Redesigning a two-helix minibinder against the ribonuclease VapC

The starting design is a 63-residue minibinder that lays two helices across the ribonuclease VapC from Gammaproteobacteria. Structures here are models, and each stated effect on binding comes from a calculation, not an experiment.

Target sequence: MAETFLVDASFLVPAIRSSHEFHLPCYTFAEDHRDAKWIIPNLAIFEFQATQSRRNRGDNDSREPYRHIYWENAVPYEVGPELTKKAWELDLFNRFDRLKGADLVYACIAKIENVPLVTRDNDFSRYSKEITIINPVTDSDF

Starting binder sequence: MKLSKKEIKKALKKLVQKMHKEVSKAYDKKKKESGGKVSPEEEFMFEKVRRVFVKFYKAVKKQ

The binder's first helix runs along the target loop around Ser18 and Ser19, and sets Val16 and His20 against target Leu24. Its second helix covers the target's helical face: Arg50 and Val54 meet target Tyr27, Phe53 and Tyr57 meet target Leu24, and Lys58 pairs with target Glu31 and Asp32. Each round modifies the best design so far, called the reference.

Round 1 makes H20M and K21Q, which together are predicted to strengthen binding greatly. Binder Met20 gives up the histidine's hydrogen bond to the backbone of target Ser18 but still packs against target His23 and Leu24. Binder Lys21 had no stable contact, whereas Gln21 hydrogen-bonds to the backbone of target Ser19 and rests on target Glu21. A greasier side chain beside the leucine and a new polar anchor on the loop could both help. Both changes enter the reference.

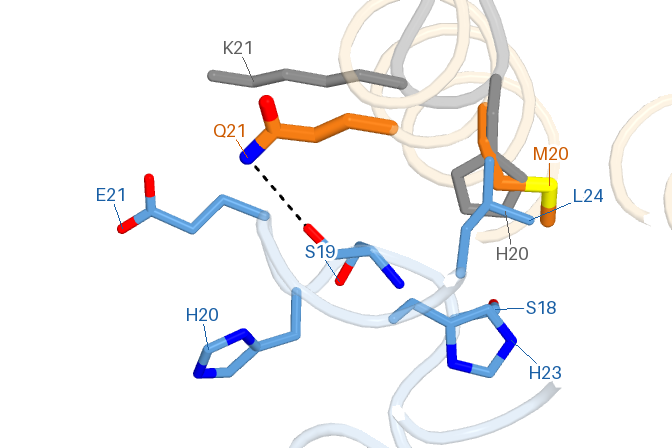
H20M and K21Q beside target Ser18 to Glu21, His23 and Leu24, with old side chains gray, new ones orange and target residues blue. Each close-up shows one of several predicted models, with close polar atoms joined by dashes; only those that persist from model to model count as bonds in the text.

Round 2 tries V54K and Y57R, and predicted affinity is far lower, with no reliable docked arrangement. In the reference, binder Val54 sits on target Tyr27, and binder Tyr57 covers target Leu24 and Pro25. Putting positive charges on these largely nonpolar surfaces is probably costly, though either change could be responsible.

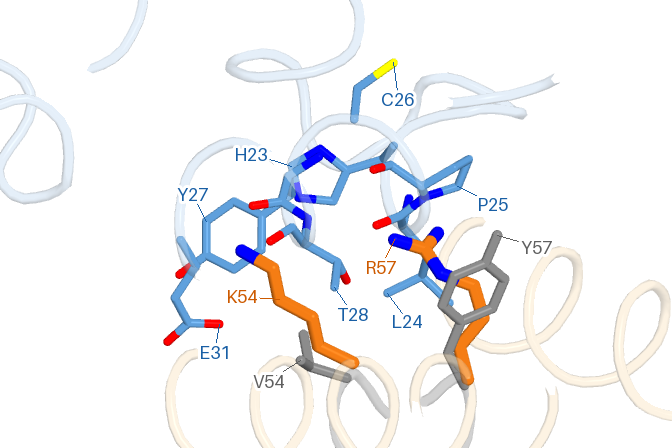
V54K and Y57R overlaid on the reference pose, near target Leu24, Pro25 and Tyr27.

Round 3, with M20Q and Y57M, also ranks much lower, and the binder cannot be placed with confidence. Both original side chains touch target Leu24. Glutamine is about as long as methionine but polar, while methionine lacks tyrosine's flat ring, so the pair may loosen the packing around that leucine from two sides.

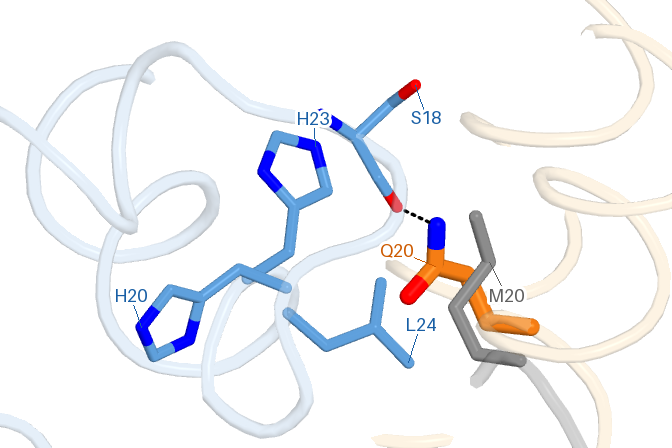
M20Q near target Ser18, His23 and Leu24.

In round 4, R51K and K58N are predicted to weaken binding. Binder Arg51 forms a salt bridge with target Glu31, despite the like charge of target Arg34 nearby, and Lys51 keeps no lasting contact. Binder Lys58 lies on target Thr28 and pairs with target Asp32, both of which the short, neutral Asn58 hardly reaches. Losing the grip on this acidic edge is the likely cost.

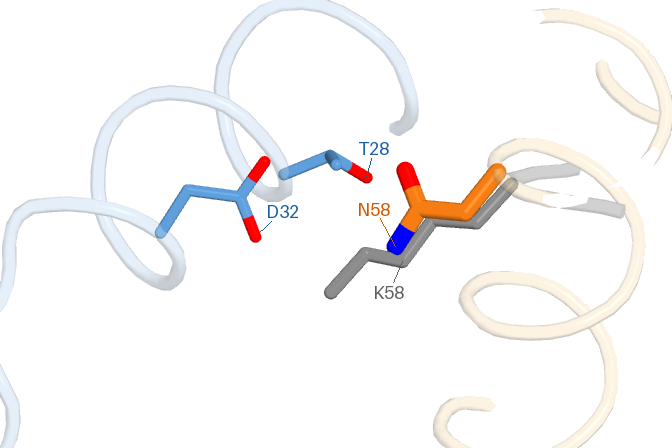
K58N beside target Thr28 and Asp32.

Round 5 combines R50L with K58I and gives a far poorer predicted binder, with no dependable pose. Binder Arg50 normally hydrogen-bonds to target His23 and lies against target Tyr27, while binder Lys58 supplies the charge for target Asp32. Leucine and isoleucine can neither donate a side-chain hydrogen bond nor form a salt bridge, which suggests that hydrophobic bulk alone does not suit at least one of these sites.

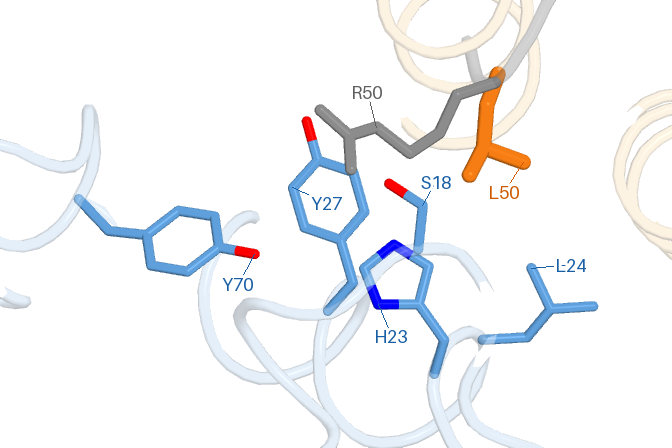
R50L near target His23, Leu24 and Tyr27.

Round 6 introduces Q17R and K31Y, a pair predicted to be strongly deleterious. The model settles on no trustworthy complex. Binder Gln17 packs against target Leu24 and Pro25, where arginine's charge may be unwelcome. Binder Lys31 has no consistent contact in the reference, so the contacts say little about the tyrosine's part.

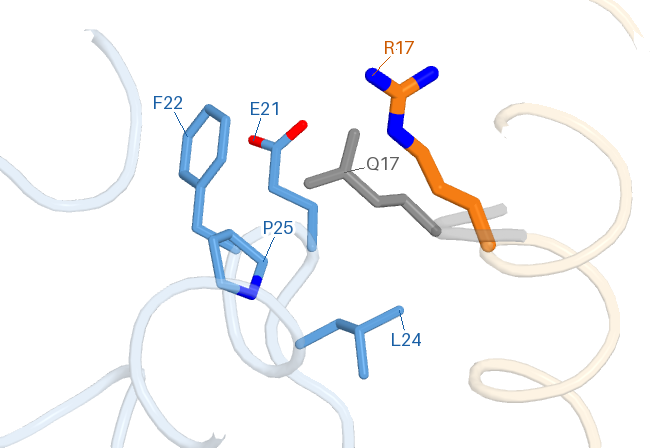
Q17R near target Phe22, Leu24 and Pro25.

With V16Q and V54A in round 7, predicted affinity drops steeply and the binding mode is again uncertain. Binder Val16 touches target Leu24, and binder Val54 touches target Tyr27. One change makes a nonpolar contact polar and the other shrinks one, so the valines probably matter as close-fitting filler, individually or together.

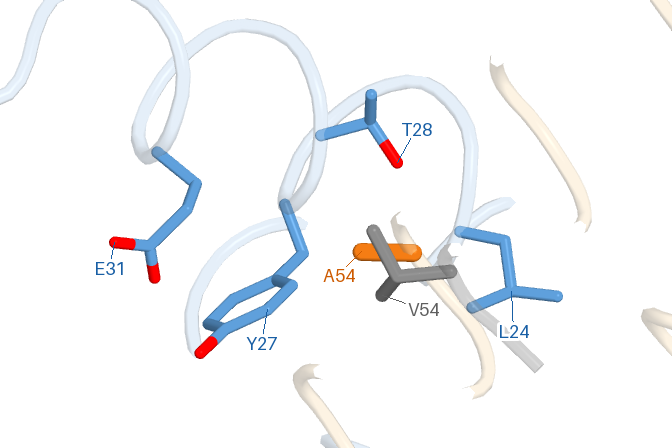
V54A near target Tyr27, Thr28 and Glu31.

Round 8 tests R51I and F53I, and the variant ranks far lower. Binder Ile51 cannot keep the salt bridge to target Glu31, and binder Ile53 only grazes target Leu24, which the phenylalanine packed against. The binder shifts, gaining a salt bridge from its Glu47 to target Arg34 but losing Gln21's hold on the target loop. The new contacts apparently do not repay the old ones.

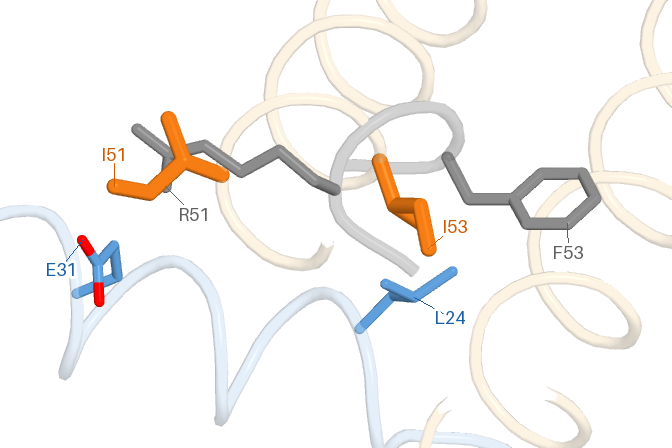
R51I and F53I with target Glu31 and Leu24.

Round 9 brings M20W and Q21L, which are predicted to be neutral. Binder Trp20 keeps the packing on target His23 and Leu24 and adds a hydrogen bond to the backbone of target Ser18. Binder Leu21 loses the glutamine's hydrogen bond but lies along target Ser19, His20 and Glu21. Binder Val16 also slips off target Leu24. Gains and losses may cancel, and the reference stays, but position 20 evidently has room for a large ring.

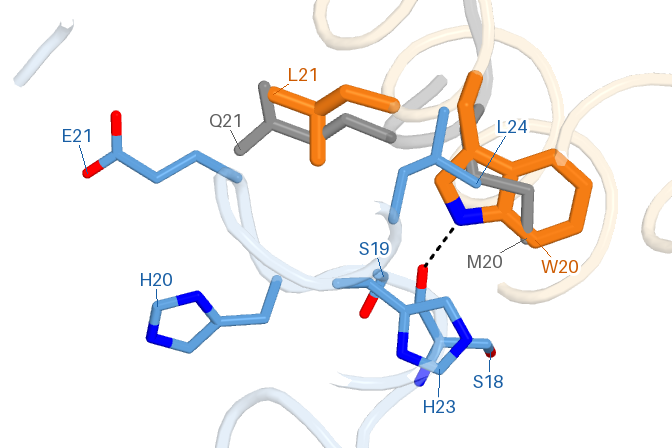
M20W and Q21L beside target Ser18 to Glu21, His23 and Leu24.

In round 10, Q17M and G36N give a better predicted binder. Binder Met17 retains the glutamine's contacts with target Leu24 and Pro25 and extends to target Phe22, a good chemical match for a flexible nonpolar chain. Binder position 36 is in the loop and has no steady target contact either way. Methionine is the likelier cause, although it is not tested alone. Both changes are kept, even though the salt bridge from binder Arg51 to target Glu31 drops out.

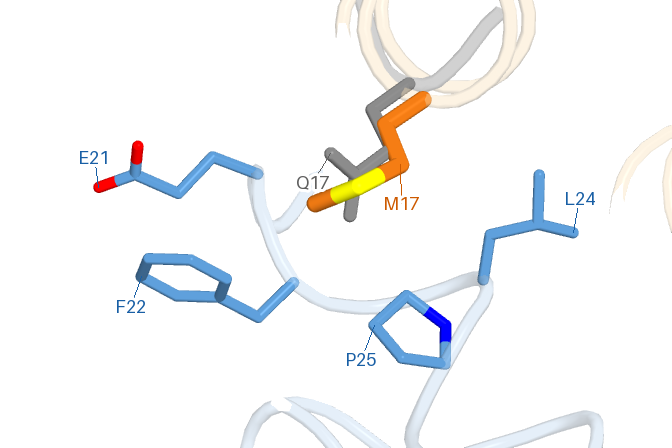
Q17M beside target Phe22, Leu24 and Pro25.

Round 11 makes K14R and K58R, leaving predicted affinity about the same. Binder Arg14 reaches target Phe142, which the lysine did not, and binder Arg58 reproduces the lysine's contacts with target Thr28 and Asp32. Binder Lys13 also picks up target Ser140 and Asp141. These additions at the target's C-terminal end seem to be worth little, and neither change is adopted here.

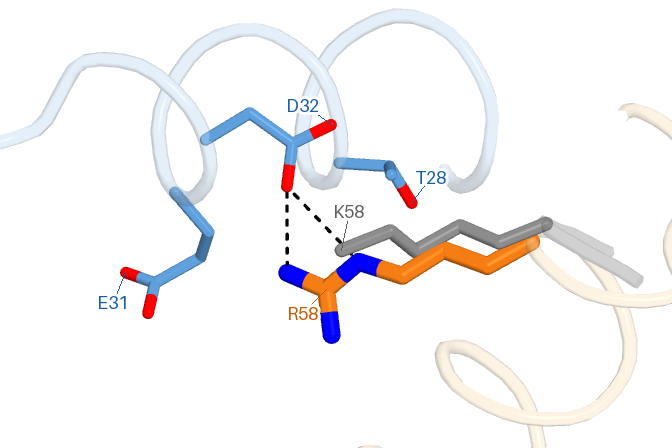
K58R with target Thr28, Glu31 and Asp32.

Round 12 pairs S24G with F53L and is predicted to weaken binding. Binder Ser24 hydrogen-bonds to target Ser18 and Ser19, whereas glycine scarcely touches them, although binder Asp28 now bonds to target Ser19. Binder Leu53, like the earlier isoleucine, makes only glancing contact with target Leu24, and binder Arg50 loses target His23 and Tyr27. The smaller residue at 53 may unsettle the second helix, but this round cannot separate the two changes.

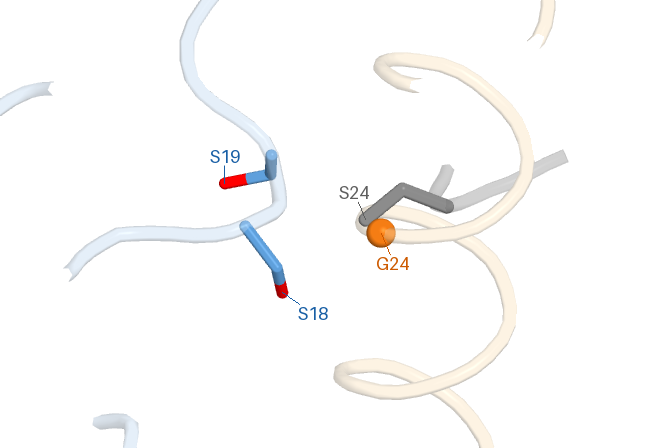
S24G beside target Ser18 and Ser19.

Round 13, with M20E and Y57W, ranks far lower and yields no credible pose. Glutamate brings a negative charge to where binder Met20 packs on target His23 and Leu24. Tryptophan may be too bulky for binder Tyr57's place over target Leu24, Pro25 and Thr28. Either could account for the result.

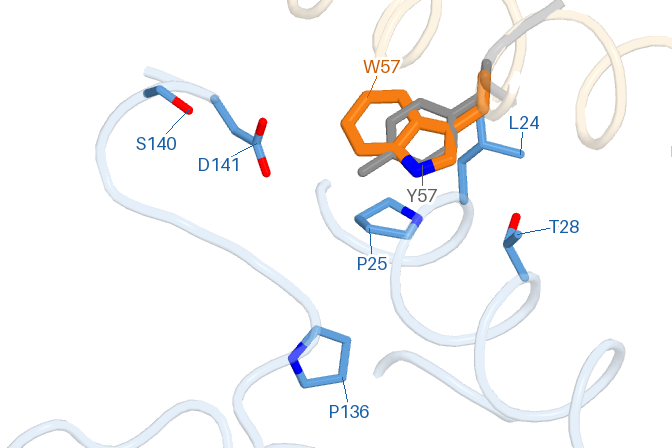
Y57W near target Leu24, Pro25, Thr28 and Ser140.

In round 14, K25E and R50A are predicted to weaken binding sharply. Binder position 25 only brushes target Ser19 with either charge. Binder Ala50, however, loses the arginine's hydrogen bond to target His23 and most of its contact with target Tyr27. The pose moves, and a new salt bridge from binder Lys31 to target Asp61 does not rescue it. Together with round 5, this points toward Arg50 as an anchor.

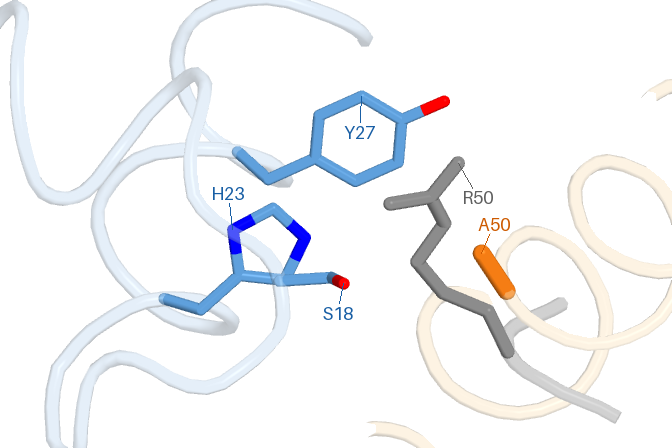
R50A near target Ser18, His23 and Tyr27.

Round 15 combines S24G and K58R, and predicted affinity is higher. Binder Gly24 again gives up the serine's hydrogen bonds, while binder Lys25 settles on target Ser19 and binder Asp28 hydrogen-bonds to it. Binder Arg58 keeps the salt bridge to target Asp32, though not the packing on target Thr28, and binder Lys13 pairs with target Asp141. Glycine may let the helix sit closer to the target loop. Since K58R was part of a neutral pair, S24G or the combination probably provides the gain, making F53L the main suspect in round 12. This becomes the reference.

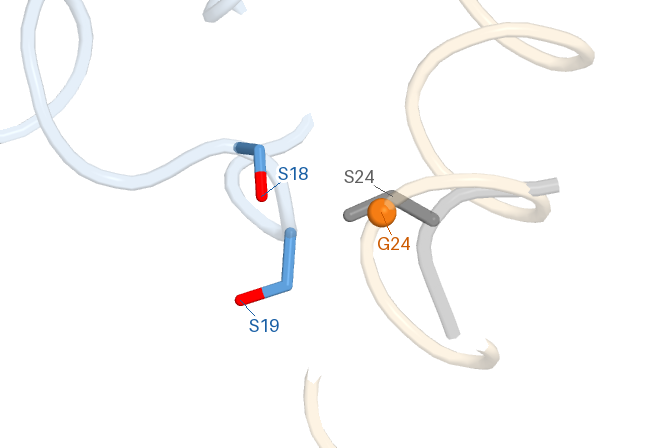
S24G with the target loop residues Ser18 and Ser19.

Round 16 tries K10R and Y57F, with no appreciable change in predicted binding. Neither residue at binder position 10 holds a target contact. Binder Phe57 covers target Leu24, Pro25 and Thr28 just as tyrosine does, suggesting that the ring matters and the hydroxyl is dispensable. The salt bridge from binder Lys13 to target Asp141 disappears at little apparent cost. The reference is unchanged.

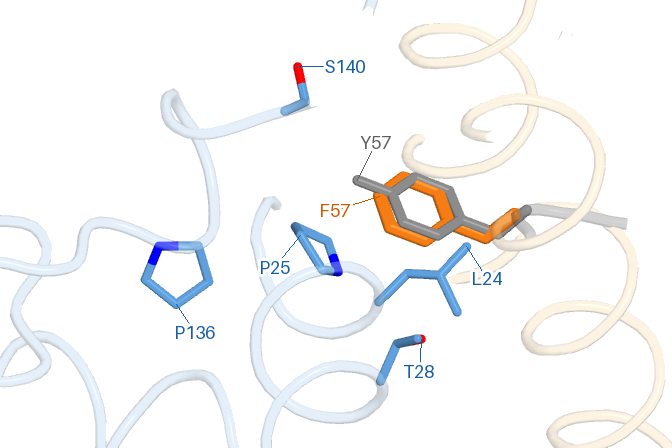
Y57F over target Leu24, Pro25 and Thr28.

Round 17 makes K13L alongside Y57F and ranks level with the reference. Binder Leu13 trades the salt bridge to target Asp141 for packing on target Phe142, which binder Phe57 and Met17 now also touch. This end of the target seems to accept charged or nonpolar partners without clearly favoring either, and the changes are not kept.

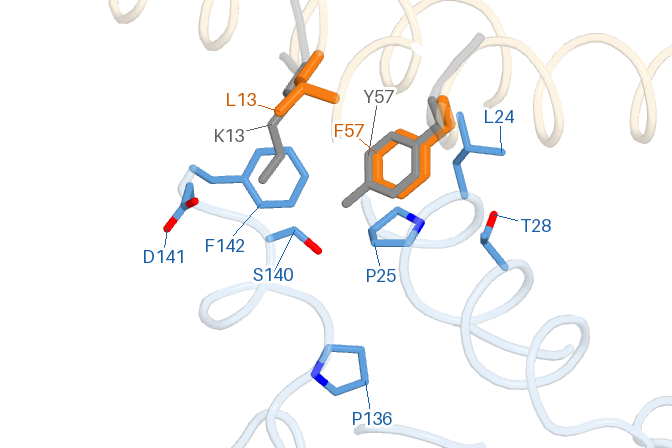
K13L and Y57F near target Leu24, Pro25, Asp141 and Phe142.

In round 18, V38P and V49A are predicted to be neutral. Binder position 38 is in the loop and 49 is in the second helix, and neither engages the target before or after. The salt bridge from binder Arg51 to target Glu31, which comes and goes between models, is lost again. Neither change is carried forward.

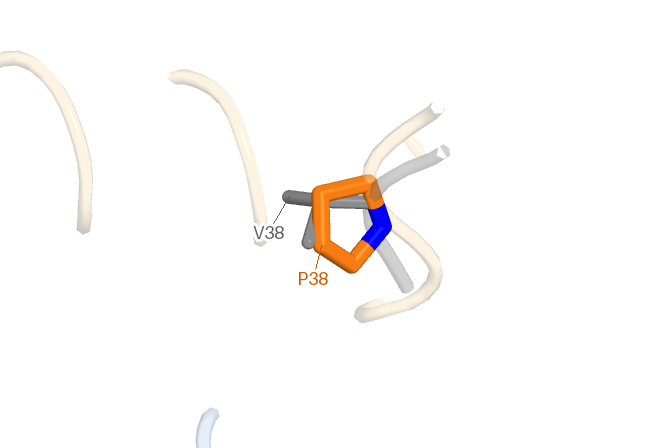
V38P in the binder's loop, with no target residue near enough to show.

The best design overall is the one from round 15, carrying Q17M, H20M, K21Q, S24G, G36N and K58R. It ranks far above the start and has a confidently modelled interface.

Final binder sequence: MKLSKKEIKKALKKLVMKMMQEVGKAYDKKKKESGNKVSPEEEFMFEKVRRVFVKFYRAVKKQ

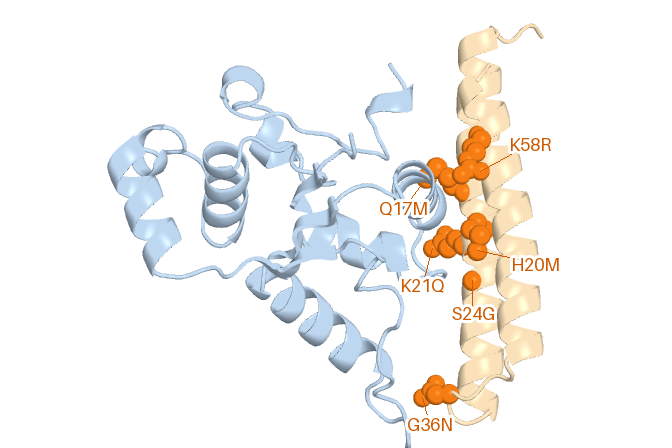
The final complex, with the target pale blue, the binder pale orange and side chains that differ from the start as orange spheres.

Because the changes come in pairs, lessons about single positions are inferences. Above all, the predictions favor nonpolar cover for the target patch of Phe22, His23, Leu24, Pro25 and Tyr27. On the binder, that means valine at 16 and 54, methionine at 17, methionine or possibly tryptophan at 20, phenylalanine at 53, and tyrosine or phenylalanine at 57. Every variant that introduces a charge at 17, 20, 54 or 57, or shrinks 53 or 54, ranks lower, as do those with glutamine at 16 or 20 and with methionine or tryptophan at 57.

Around that patch, the predictions favor binder Arg50 against target His23 and Tyr27, and a long positive side chain at binder 58 for target Asp32, so short or purely nonpolar replacements are best avoided at both. Binder Arg51 is worth keeping near target Glu31, though its salt bridge is intermittent. The target's serine loop is well served by binder Gln21 and Asp28, with glycine at 24 in the company of Arg58 and Phe53. Extra contacts with target Ser140 to Phe142 bring no clear predicted benefit.